# Editing a minibinder against an Erysipelothrix thioesterase

The surface to be covered consists of a β-strand, a neighboring helix and their surroundings on the target, a thioesterase from *Erysipelothrix* sp. The binder is a 68-residue miniprotein. All structures and binding changes here are computed predictions, unconfirmed by measurement.

Target sequence: MNKAPLHSEFSAKKTVTHKDLASVYGSGKADVFSTPAMISFMEGTCNDWFSQYLDEGYISVGAAIHIRHLRPTPEGMEVTCIAKYVGMEDNLHKFETRVYDETQLIGDGYQLRGVVHKQKFEHTTKEKLEHRDY

Starting binder: DEVFQEVEITLKSAFYDGDPEDVAKNVADDFIEEYGDDAELKSMEYDEEENRVYLEYGNYRFRITFID

Structure prediction before any mutation:
């Protein structure tokens, strides 16, 4: 296993903002914390923590996301992501996450992240702009 | 070298108006807007028995399941 300590638990907090709402994202009509925004929060929590253990020039990228979004949360409420690094699965790094609003668990699941060389990955991705089709 | 994005989401039906296919497409579109740049929908299939929509956008594979 790399430098990241197995079974480390870490967390992040944020406030649900207007741009995080389902009505703004278009995924729903309600003014509640959107599923895409919750996923972004979960990924960011793991990415920010994991980055401190990666060699210079390397980043992690999301490869798989397996989550449940179980409860609605209004704009202005604080949400907390609690995450745990649980090791590797098929050359990918696995993280378990739980998200709470101020009252209850609102979502949970796990994600797999791959480690890539940043410049190589960005170069390969930008090559798609050269080969776009309609 | 290629990284696939597998996205499995379980949603409660009560939070969403519309047919599963429409709701799932909206959720996936919003995800792609945030993460997937200009990835476009390649396929969509609804499995009525599992109440699950399968969508593919570029390198992203979505499996969105609706529960009561």
């Amino acid at each position: 296993m790399n430098k990241a300590p197995l079974h480390s638990e870490f967390s992040a907090k944020k406030t649900v903002t207007h741009k995080d709402l389902a009505s703004v994202y278009g995924s729903g009509k309600a003014d509640v914390f959107s599923t895409p925004a919750m996923i972004s929060f979960m990924e960011g929590t793991c990415n920010d923590w994991f980055s401190q253990y990666l060699d210079e020039g390397y980043i992690s990228v999301g490869a798989a996301i397996h989550i449940r979004h179980l409860r609605p949360t209004p704009e202005g409420m604080e949400v907390t992501c609690i995450a745990k690094y649980v090791g590797m699965e098929d050359n990918l790094h696995k993280f378990e996450t739980r998200v709470y609003d101020e009252t209850q668990l609102i979502g949970d699941g796990y994600q797999l992240r791959g480690v890539v060389h940043k410049q190589k990955f960005e170069h390969t991705t930008k090559e798609k702009l050269e080969h776009r089709d309609y | 070298d290629e990284v696939f994005q597998e996205v499995e989401i379980t949603l409660k039906s009560a939070f969403y108006d519309g047919d599963p296919e429409d709701v799932a497409k909206n959720v996936a579109d919003d995800f792609i807007e945030e993460y997937g740049d200009d990835a476009e929908l390649k396929s969509m299939e609804y499995d009525e028995e599992e109440n699950r929509v399968y969508l593919e956008y570029g390198n992203y594979r979505f499996r969105i399941t609706f529960i009561d």

Each trial edits the baseline, the best design so far. At first this is the starting binder, which has no reliably predicted position on the target. Residues belong to the binder unless marked as the target's.

## Trial 1

True or false: lysine in place of Phe15, with serine in place of Asn26, weakens predicted binding. False; it is roughly equal. Neither the loop edit at 15 nor the helix edit at 26 can be assigned contacts, since the binder's placement stays uncertain. The baseline stands.

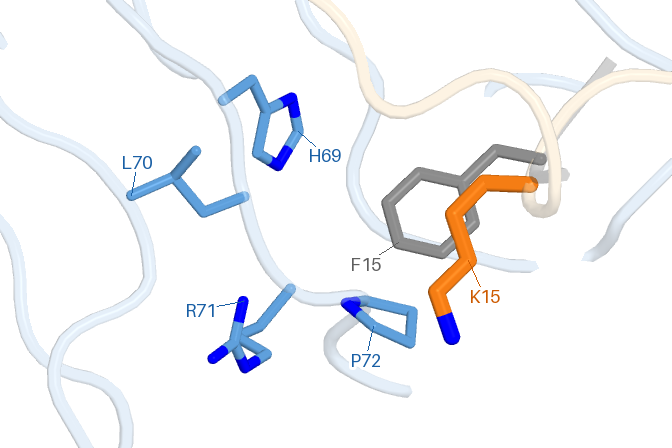
Lysine in place of Phe15 near target His69, Leu70, Arg71 and Pro72, with the old side chain gray, the new one orange and target residues blue. Throughout, dashed lines are the polar contacts of just the one model drawn; some don't hold up in repeat predictions, and the text doesn't count them.

## Trial 2

How does leucine in place of Tyr16, with lysine in place of Phe31, stack up against the baseline? Behind it in predicted binding, so both are dropped. Putting a charge at an aromatic helix position may be costly, but no dependable contacts explain the loss.

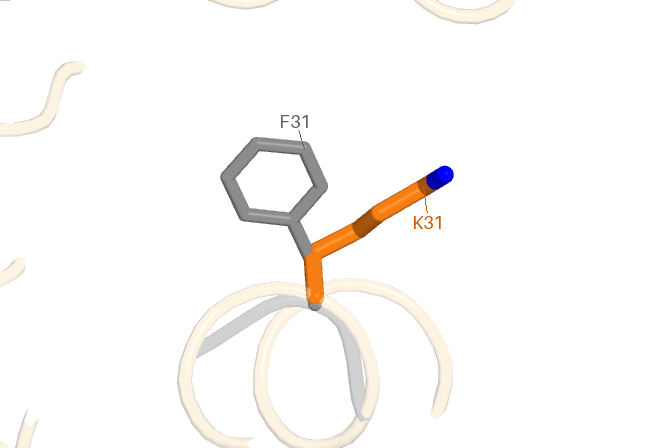
Lysine in place of Phe31, with the old binder overlaid on the new pose and no target residue near enough to draw.

## Trial 3

What is the expected outcome of glutamate in place of Asp30 and arginine in place of Phe31? Probably diminished binding, and neither is kept. Placement remains unresolved. A second loss with a positive charge at 31 suggests a hydrophobic preference, though neither trial isolates that position.

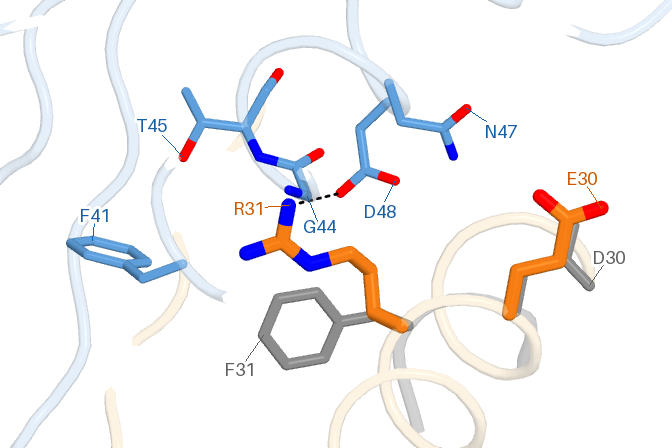
Glutamate and arginine in place of Asp30 and Phe31, with the old binder overlaid on the new pose, near target Phe41, Gly44, Thr45, Asn47 and Asp48.

## Trial 4

With tyrosine in place of Phe4 and glutamine in place of Val7, would the binder lose grip? Yes, its predicted grip would loosen, so the baseline stays. Both edits add polarity, in a loop and the first strand respectively, but the modelled complex is too uncertain to supply a cause.

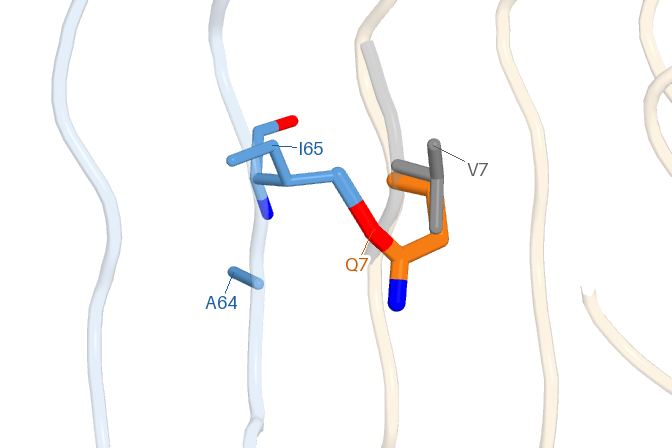
Glutamine in place of Val7, near target Ala64 and Ile65.

## Trial 5

Do leucine in place of Gln5, glutamine in place of Glu8 and tyrosine in place of Asp30 help or hurt? Neither, by prediction, and they are not carried forward.

This variant does, however, dock convincingly. Leu5 rests against target Gly62, Ala63 and Ile65. Gln8 makes backbone hydrogen bonds with target Ile65 and Ile67, as paired strands do, and both touches and hydrogen-bonds to target His66. On the helix, Tyr30 meets target Tyr25 and Pro36. A clearer pose need not mean tighter predicted binding.

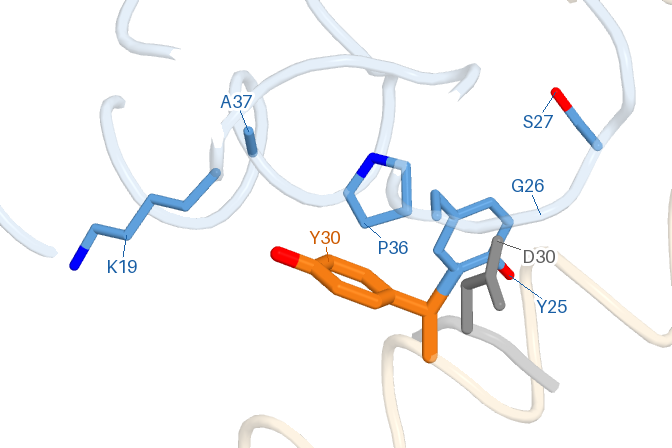
Tyrosine in place of Asp30, near target Tyr25, Gly26, Pro36 and Ala37.

## Trial 6

Can leucine in place of Glu8, with arginine in place of Tyr16, out-bind the baseline? No, the prediction is a tie, and both are set aside. Removing a strand charge and adding a loop charge leaves the binding mode undefined.

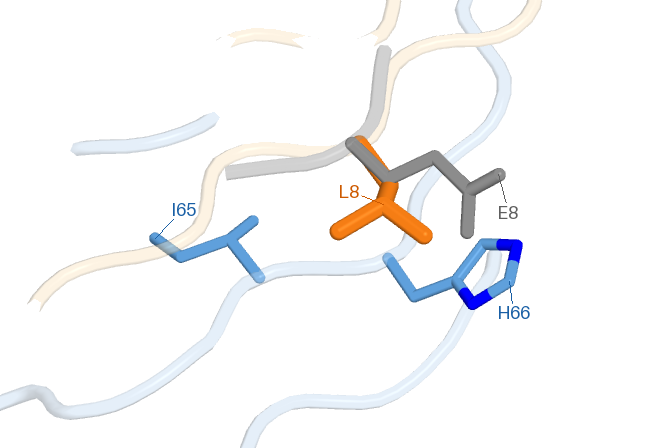
Leucine in place of Glu8, near target Ile65 and His66.

## Trial 7

True or false: asparagine in place of Phe4, tryptophan in place of Ile9 and threonine in place of Leu11 weaken predicted binding. True, and all are discarded. Two hydrophobic residues turn polar and another grows much bulkier, but without a trustworthy pose the cause stays open.

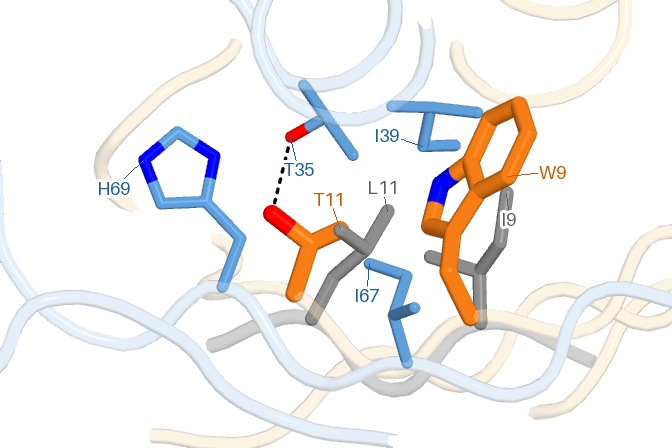
Tryptophan and threonine in place of Ile9 and Leu11, near target Thr35, Ile39, Ile67 and His69.

## Trial 8

How do glutamine in place of Glu6, alanine in place of Val7 and histidine in place of Asp38 compare with the baseline? Roughly level in predicted binding, so none is kept. Removing two negative charges and trimming a strand side chain does not settle where the binder sits.

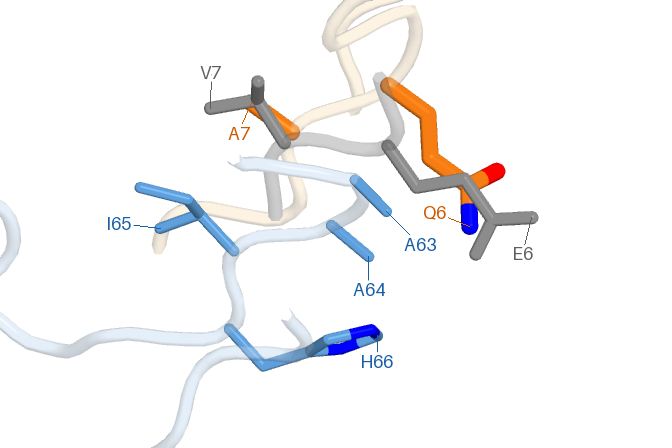
Glutamine and alanine in place of Glu6 and Val7, near target Ala63, Ala64, Ile65 and His66.

## Trial 9

What is expected from isoleucine in place of Thr10? Probably unchanged binding, and threonine stays. Both are β-branched and suit a strand, which may explain the tie, though contacts remain unknown.

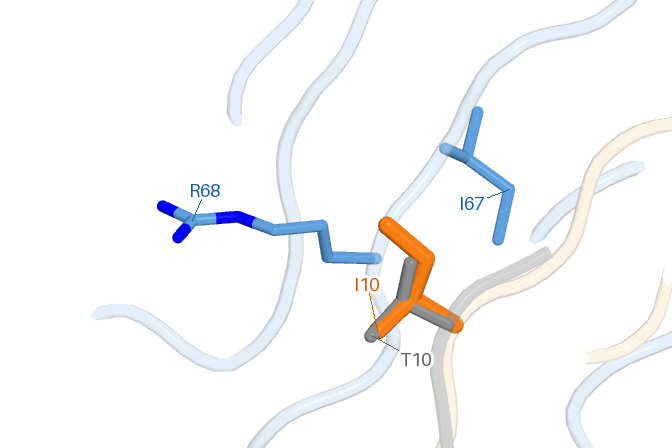
Isoleucine in place of Thr10, near target Ile67 and Arg68.

## Trial 10

Would aspartate in place of Glu34 loosen the binder's grip? No, its predicted grip stays the same, as does the baseline. This helix side chain shortens but keeps its negative charge, and docking is still ambiguous.

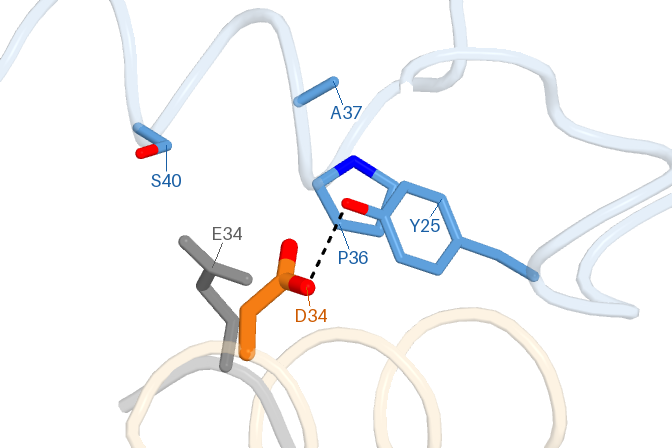
Aspartate in place of Glu34, near target Tyr25, Pro36, Ala37 and Ser40.

## Trial 11

Do tyrosine in place of Phe15 and leucine in place of Glu34 help or hurt? They help predicted binding greatly, and both enter the baseline.

The previously unplaced binder now has a well-defined position, with loop residue Tyr15 against target Pro72 and helix residue Leu34 against target Pro36. A proline's nonpolar ring plausibly suits leucine better than glutamate or aspartate, but this trial cannot divide the credit between the edits.

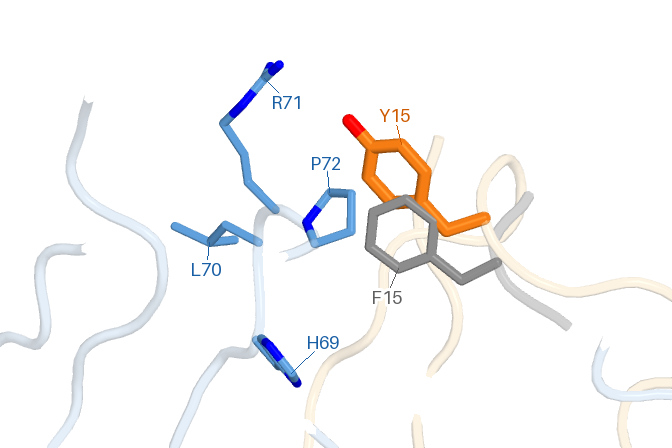
Tyrosine in place of Phe15, near target His69, Leu70, Arg71 and Pro72.

## Trial 12

Can the variant with lysine in place of Tyr35 out-bind the baseline? Yes, it is predicted to, and it becomes the baseline.

On the helix, Tyr35 lies against target Glu43 and hydrogen-bonds to it. Lys35 forms a salt bridge with that same residue. Pairing opposite charges probably repays the loss of the ring's packing.

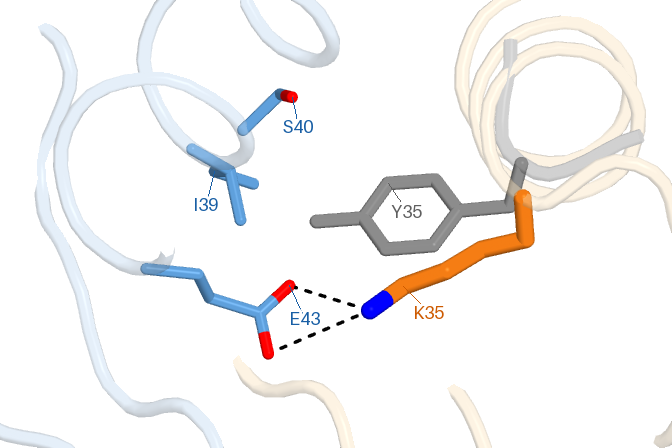
Lysine in place of Tyr35, near target Ile39, Ser40 and Glu43.

## Trial 13

True or false: proline in place of Glu2, aspartate in place of Glu6 and leucine in place of Phe31 weaken predicted binding. False; it is about equal, and the baseline holds.

Position 2 has no lasting contact either way. Asp6 preserves the backbone bonds to target Ala63 and Ile65. Leu31 keeps target Pro36 and Ile39 but loses target Ile65, while Tyr16 gains a hydrogen bond to target Thr35. A smaller hydrophobic residue thus seems tolerable at 31.

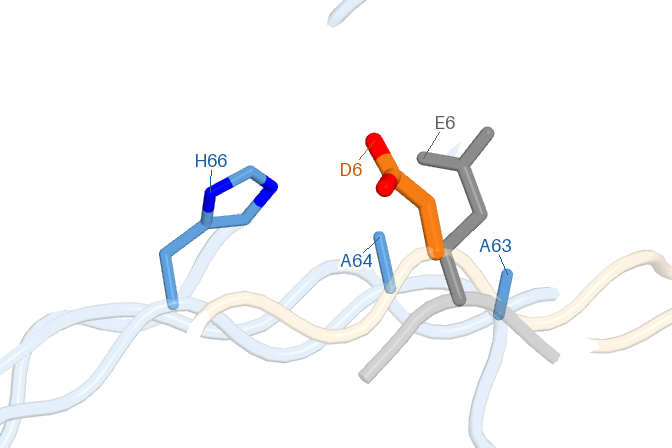
Aspartate in place of Glu6, near target Ala63, Ala64 and His66.

## Trial 14

How do glutamine in place of Glu2, tryptophan in place of Ile9 and isoleucine in place of Lys12 stack up against the baseline? Far behind in predicted binding, so all are rejected.

In the baseline, Ile9 nestles among target Thr35, Ile39 and Ile67, Lys12 touches target Leu70, and Glu2 has no consistent partner. The variant cannot be placed reliably. Tryptophan, also present in trial 7, may be too bulky here, although it is never tested alone.

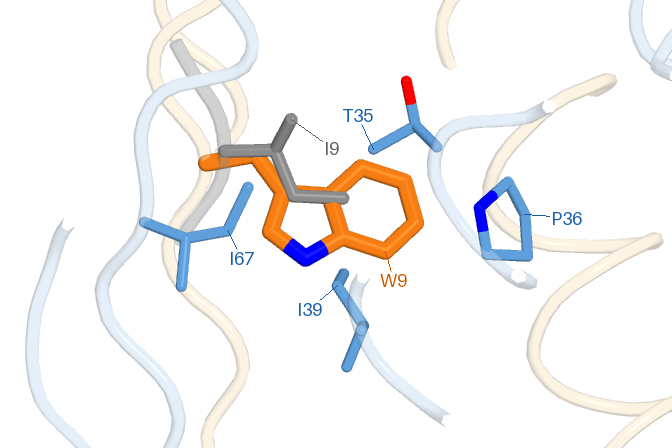
Tryptophan in place of Ile9, near target Thr35, Pro36, Ile39 and Ile67.

## Trial 15

What is the expected outcome of tyrosine in place of Val3 and leucine in place of Gln5? Probably improved binding, and both are carried forward.

In the loop, Val3 touches only target Phe121; Tyr3 adds target Val61 and a hydrogen bond to the backbone of target Gly62. In the strand, Gln5 touches only target Gly62; Leu5 also covers target Ala63, Ala64 and Ile65. The wider nonpolar coverage apparently outweighs Glu6 losing touch with target Ala64, but neither edit is isolated.

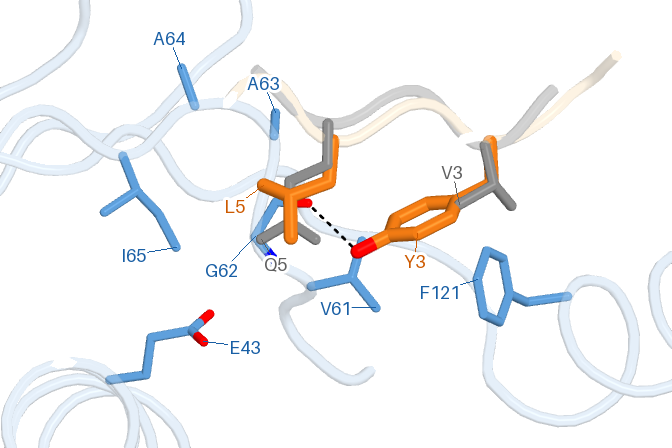
Tyrosine and leucine in place of Val3 and Gln5, near target Val61 through Ile65 and Phe121.

## Trial 16

With tyrosine in place of Glu2 and isoleucine in place of Thr10, would the binder lose grip? No, its modelled grip is unchanged, and neither edit is adopted.

Glu2 rests on target Thr124, whereas Tyr2 only grazes target Thr124 and Lys128. Like threonine, Ile10 lies against target Arg68 and bonds to target Ile67 and His69 through the backbone, which probably explains the tolerance.

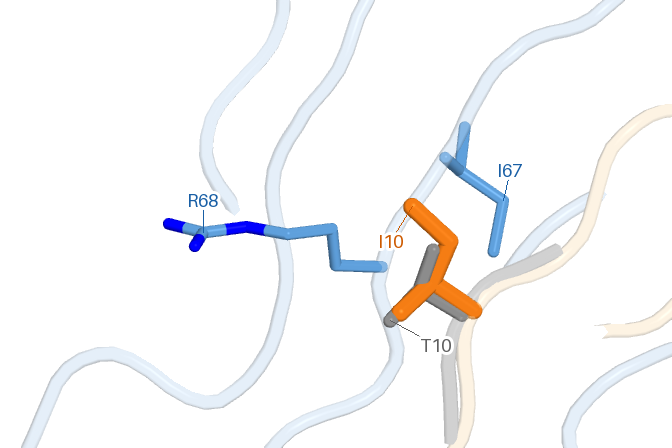
Isoleucine in place of Thr10, beside target Ile67 and Arg68.

## Trial 17

Do arginine in place of Tyr16 and histidine in place of Asn59 help or hurt? Neither, by prediction, so the baseline remains.

Before and after, position 16 merely brushes target Thr35 and His69, and position 59 target Lys128, so these loop sites seem peripheral. Tyr15 gains contact with target Leu70 and Arg71, without evident net benefit.

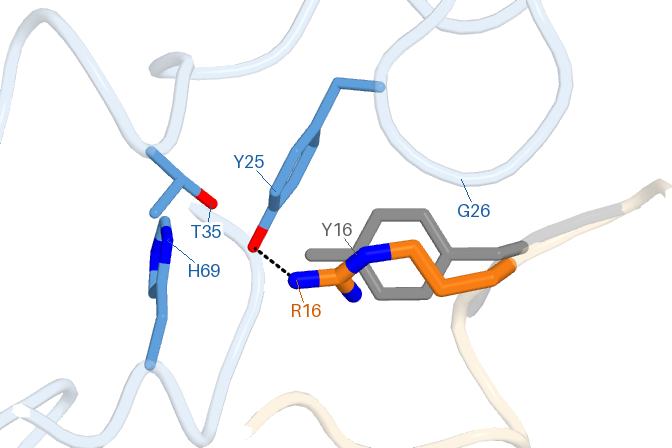
Arginine in place of Tyr16, near target Tyr25, Gly26, Thr35 and His69.

## Trial 18

Can a variant with valine in place of Lys12, isoleucine in place of Val27 and glutamate in place of Asp30 out-bind the baseline? Yes, by prediction, and all three are kept.

On the strand, Val12 retains the contact with target Leu70 while removing a positive charge near target Arg71. Helix positions 27 and 30 still press on target Pro36, and the longer Glu30 adds a hydrogen bond to target Ser34. Reduced repulsion, the new bond or a fuller fit could each contribute.

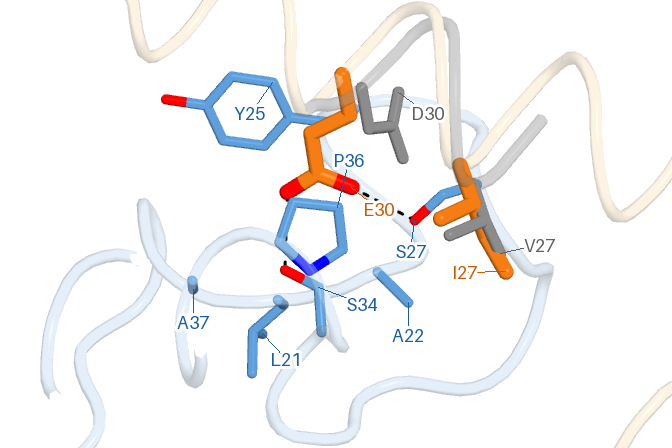
Isoleucine and glutamate in place of Val27 and Asp30, near target Leu21, Tyr25, Ser34 and Pro36.

## Trial 19

True or false: alanine in place of Glu2, histidine in place of Glu6 and phenylalanine in place of Tyr15 weaken predicted binding. False; it is roughly equal, and the baseline is retained.

Ala2 gives up Glu2's contact with target Lys128. His6 keeps the backbone bonds to target Ala63 and Ile65, and Phe15 still meets target Pro72. The tyrosine hydroxyl looks dispensable, which hints, without proving, that Leu34 matters more in trial 11.

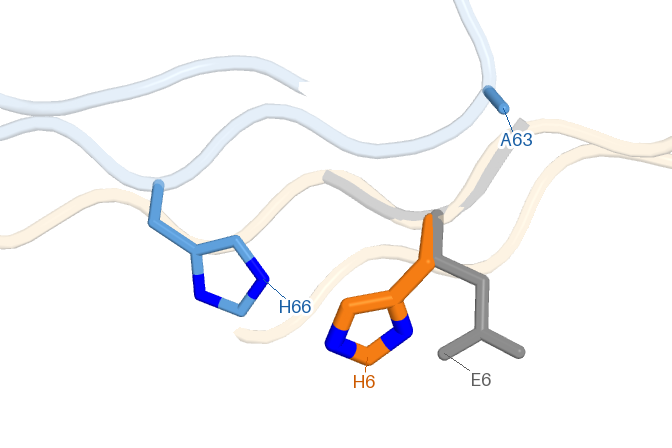
Histidine in place of Glu6, near target Ala63 and His66.

## The resulting design

The best design comes from trial 18 and carries Tyr3, Leu5, Val12, Tyr15, Ile27, Glu30, Leu34 and Lys35. It is predicted to bind far better than the start, through a confidently modelled interface.

Final binder: DEYFLEVEITLVSAYYDGDPEDVAKNIADEFIELKGDDAELKSMEYDEEENRVYLEYGNYRFRITFID

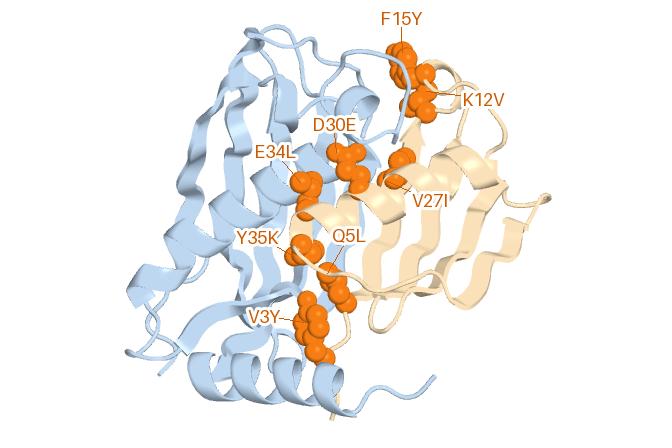
The whole final complex, with the target pale blue, the binder pale orange and side chains that differ from the start as orange spheres.

## What this target wants

The predictions favor a binder strand paired with the target's, from target Ala63 to His69. Binder positions 6, 8 and 10 supply the backbone bonds, and 6 and 10 keep them with different side chains. Nonpolar packing accompanies this pairing: leucine at 5, valine at 7, isoleucine at 9 and valine at 12. Aromatic residues flank the strand, with Tyr3 on target Val61 and Phe121, and tyrosine or phenylalanine at 15 on target Pro72.

On the helix, the predictions favor hydrophobic residues at 27, 31 and 34 around target Pro36, glutamate at 30 for target Ser34, and lysine at 35 for target Glu43.

The cautions rest on combined edits and are tentative. Avoid tryptophan at 9, positive charge at 31 or beside target Arg71, and an acid at 34. Making Phe4, Val7 or Leu11 more polar also accompanies weaker predicted binding.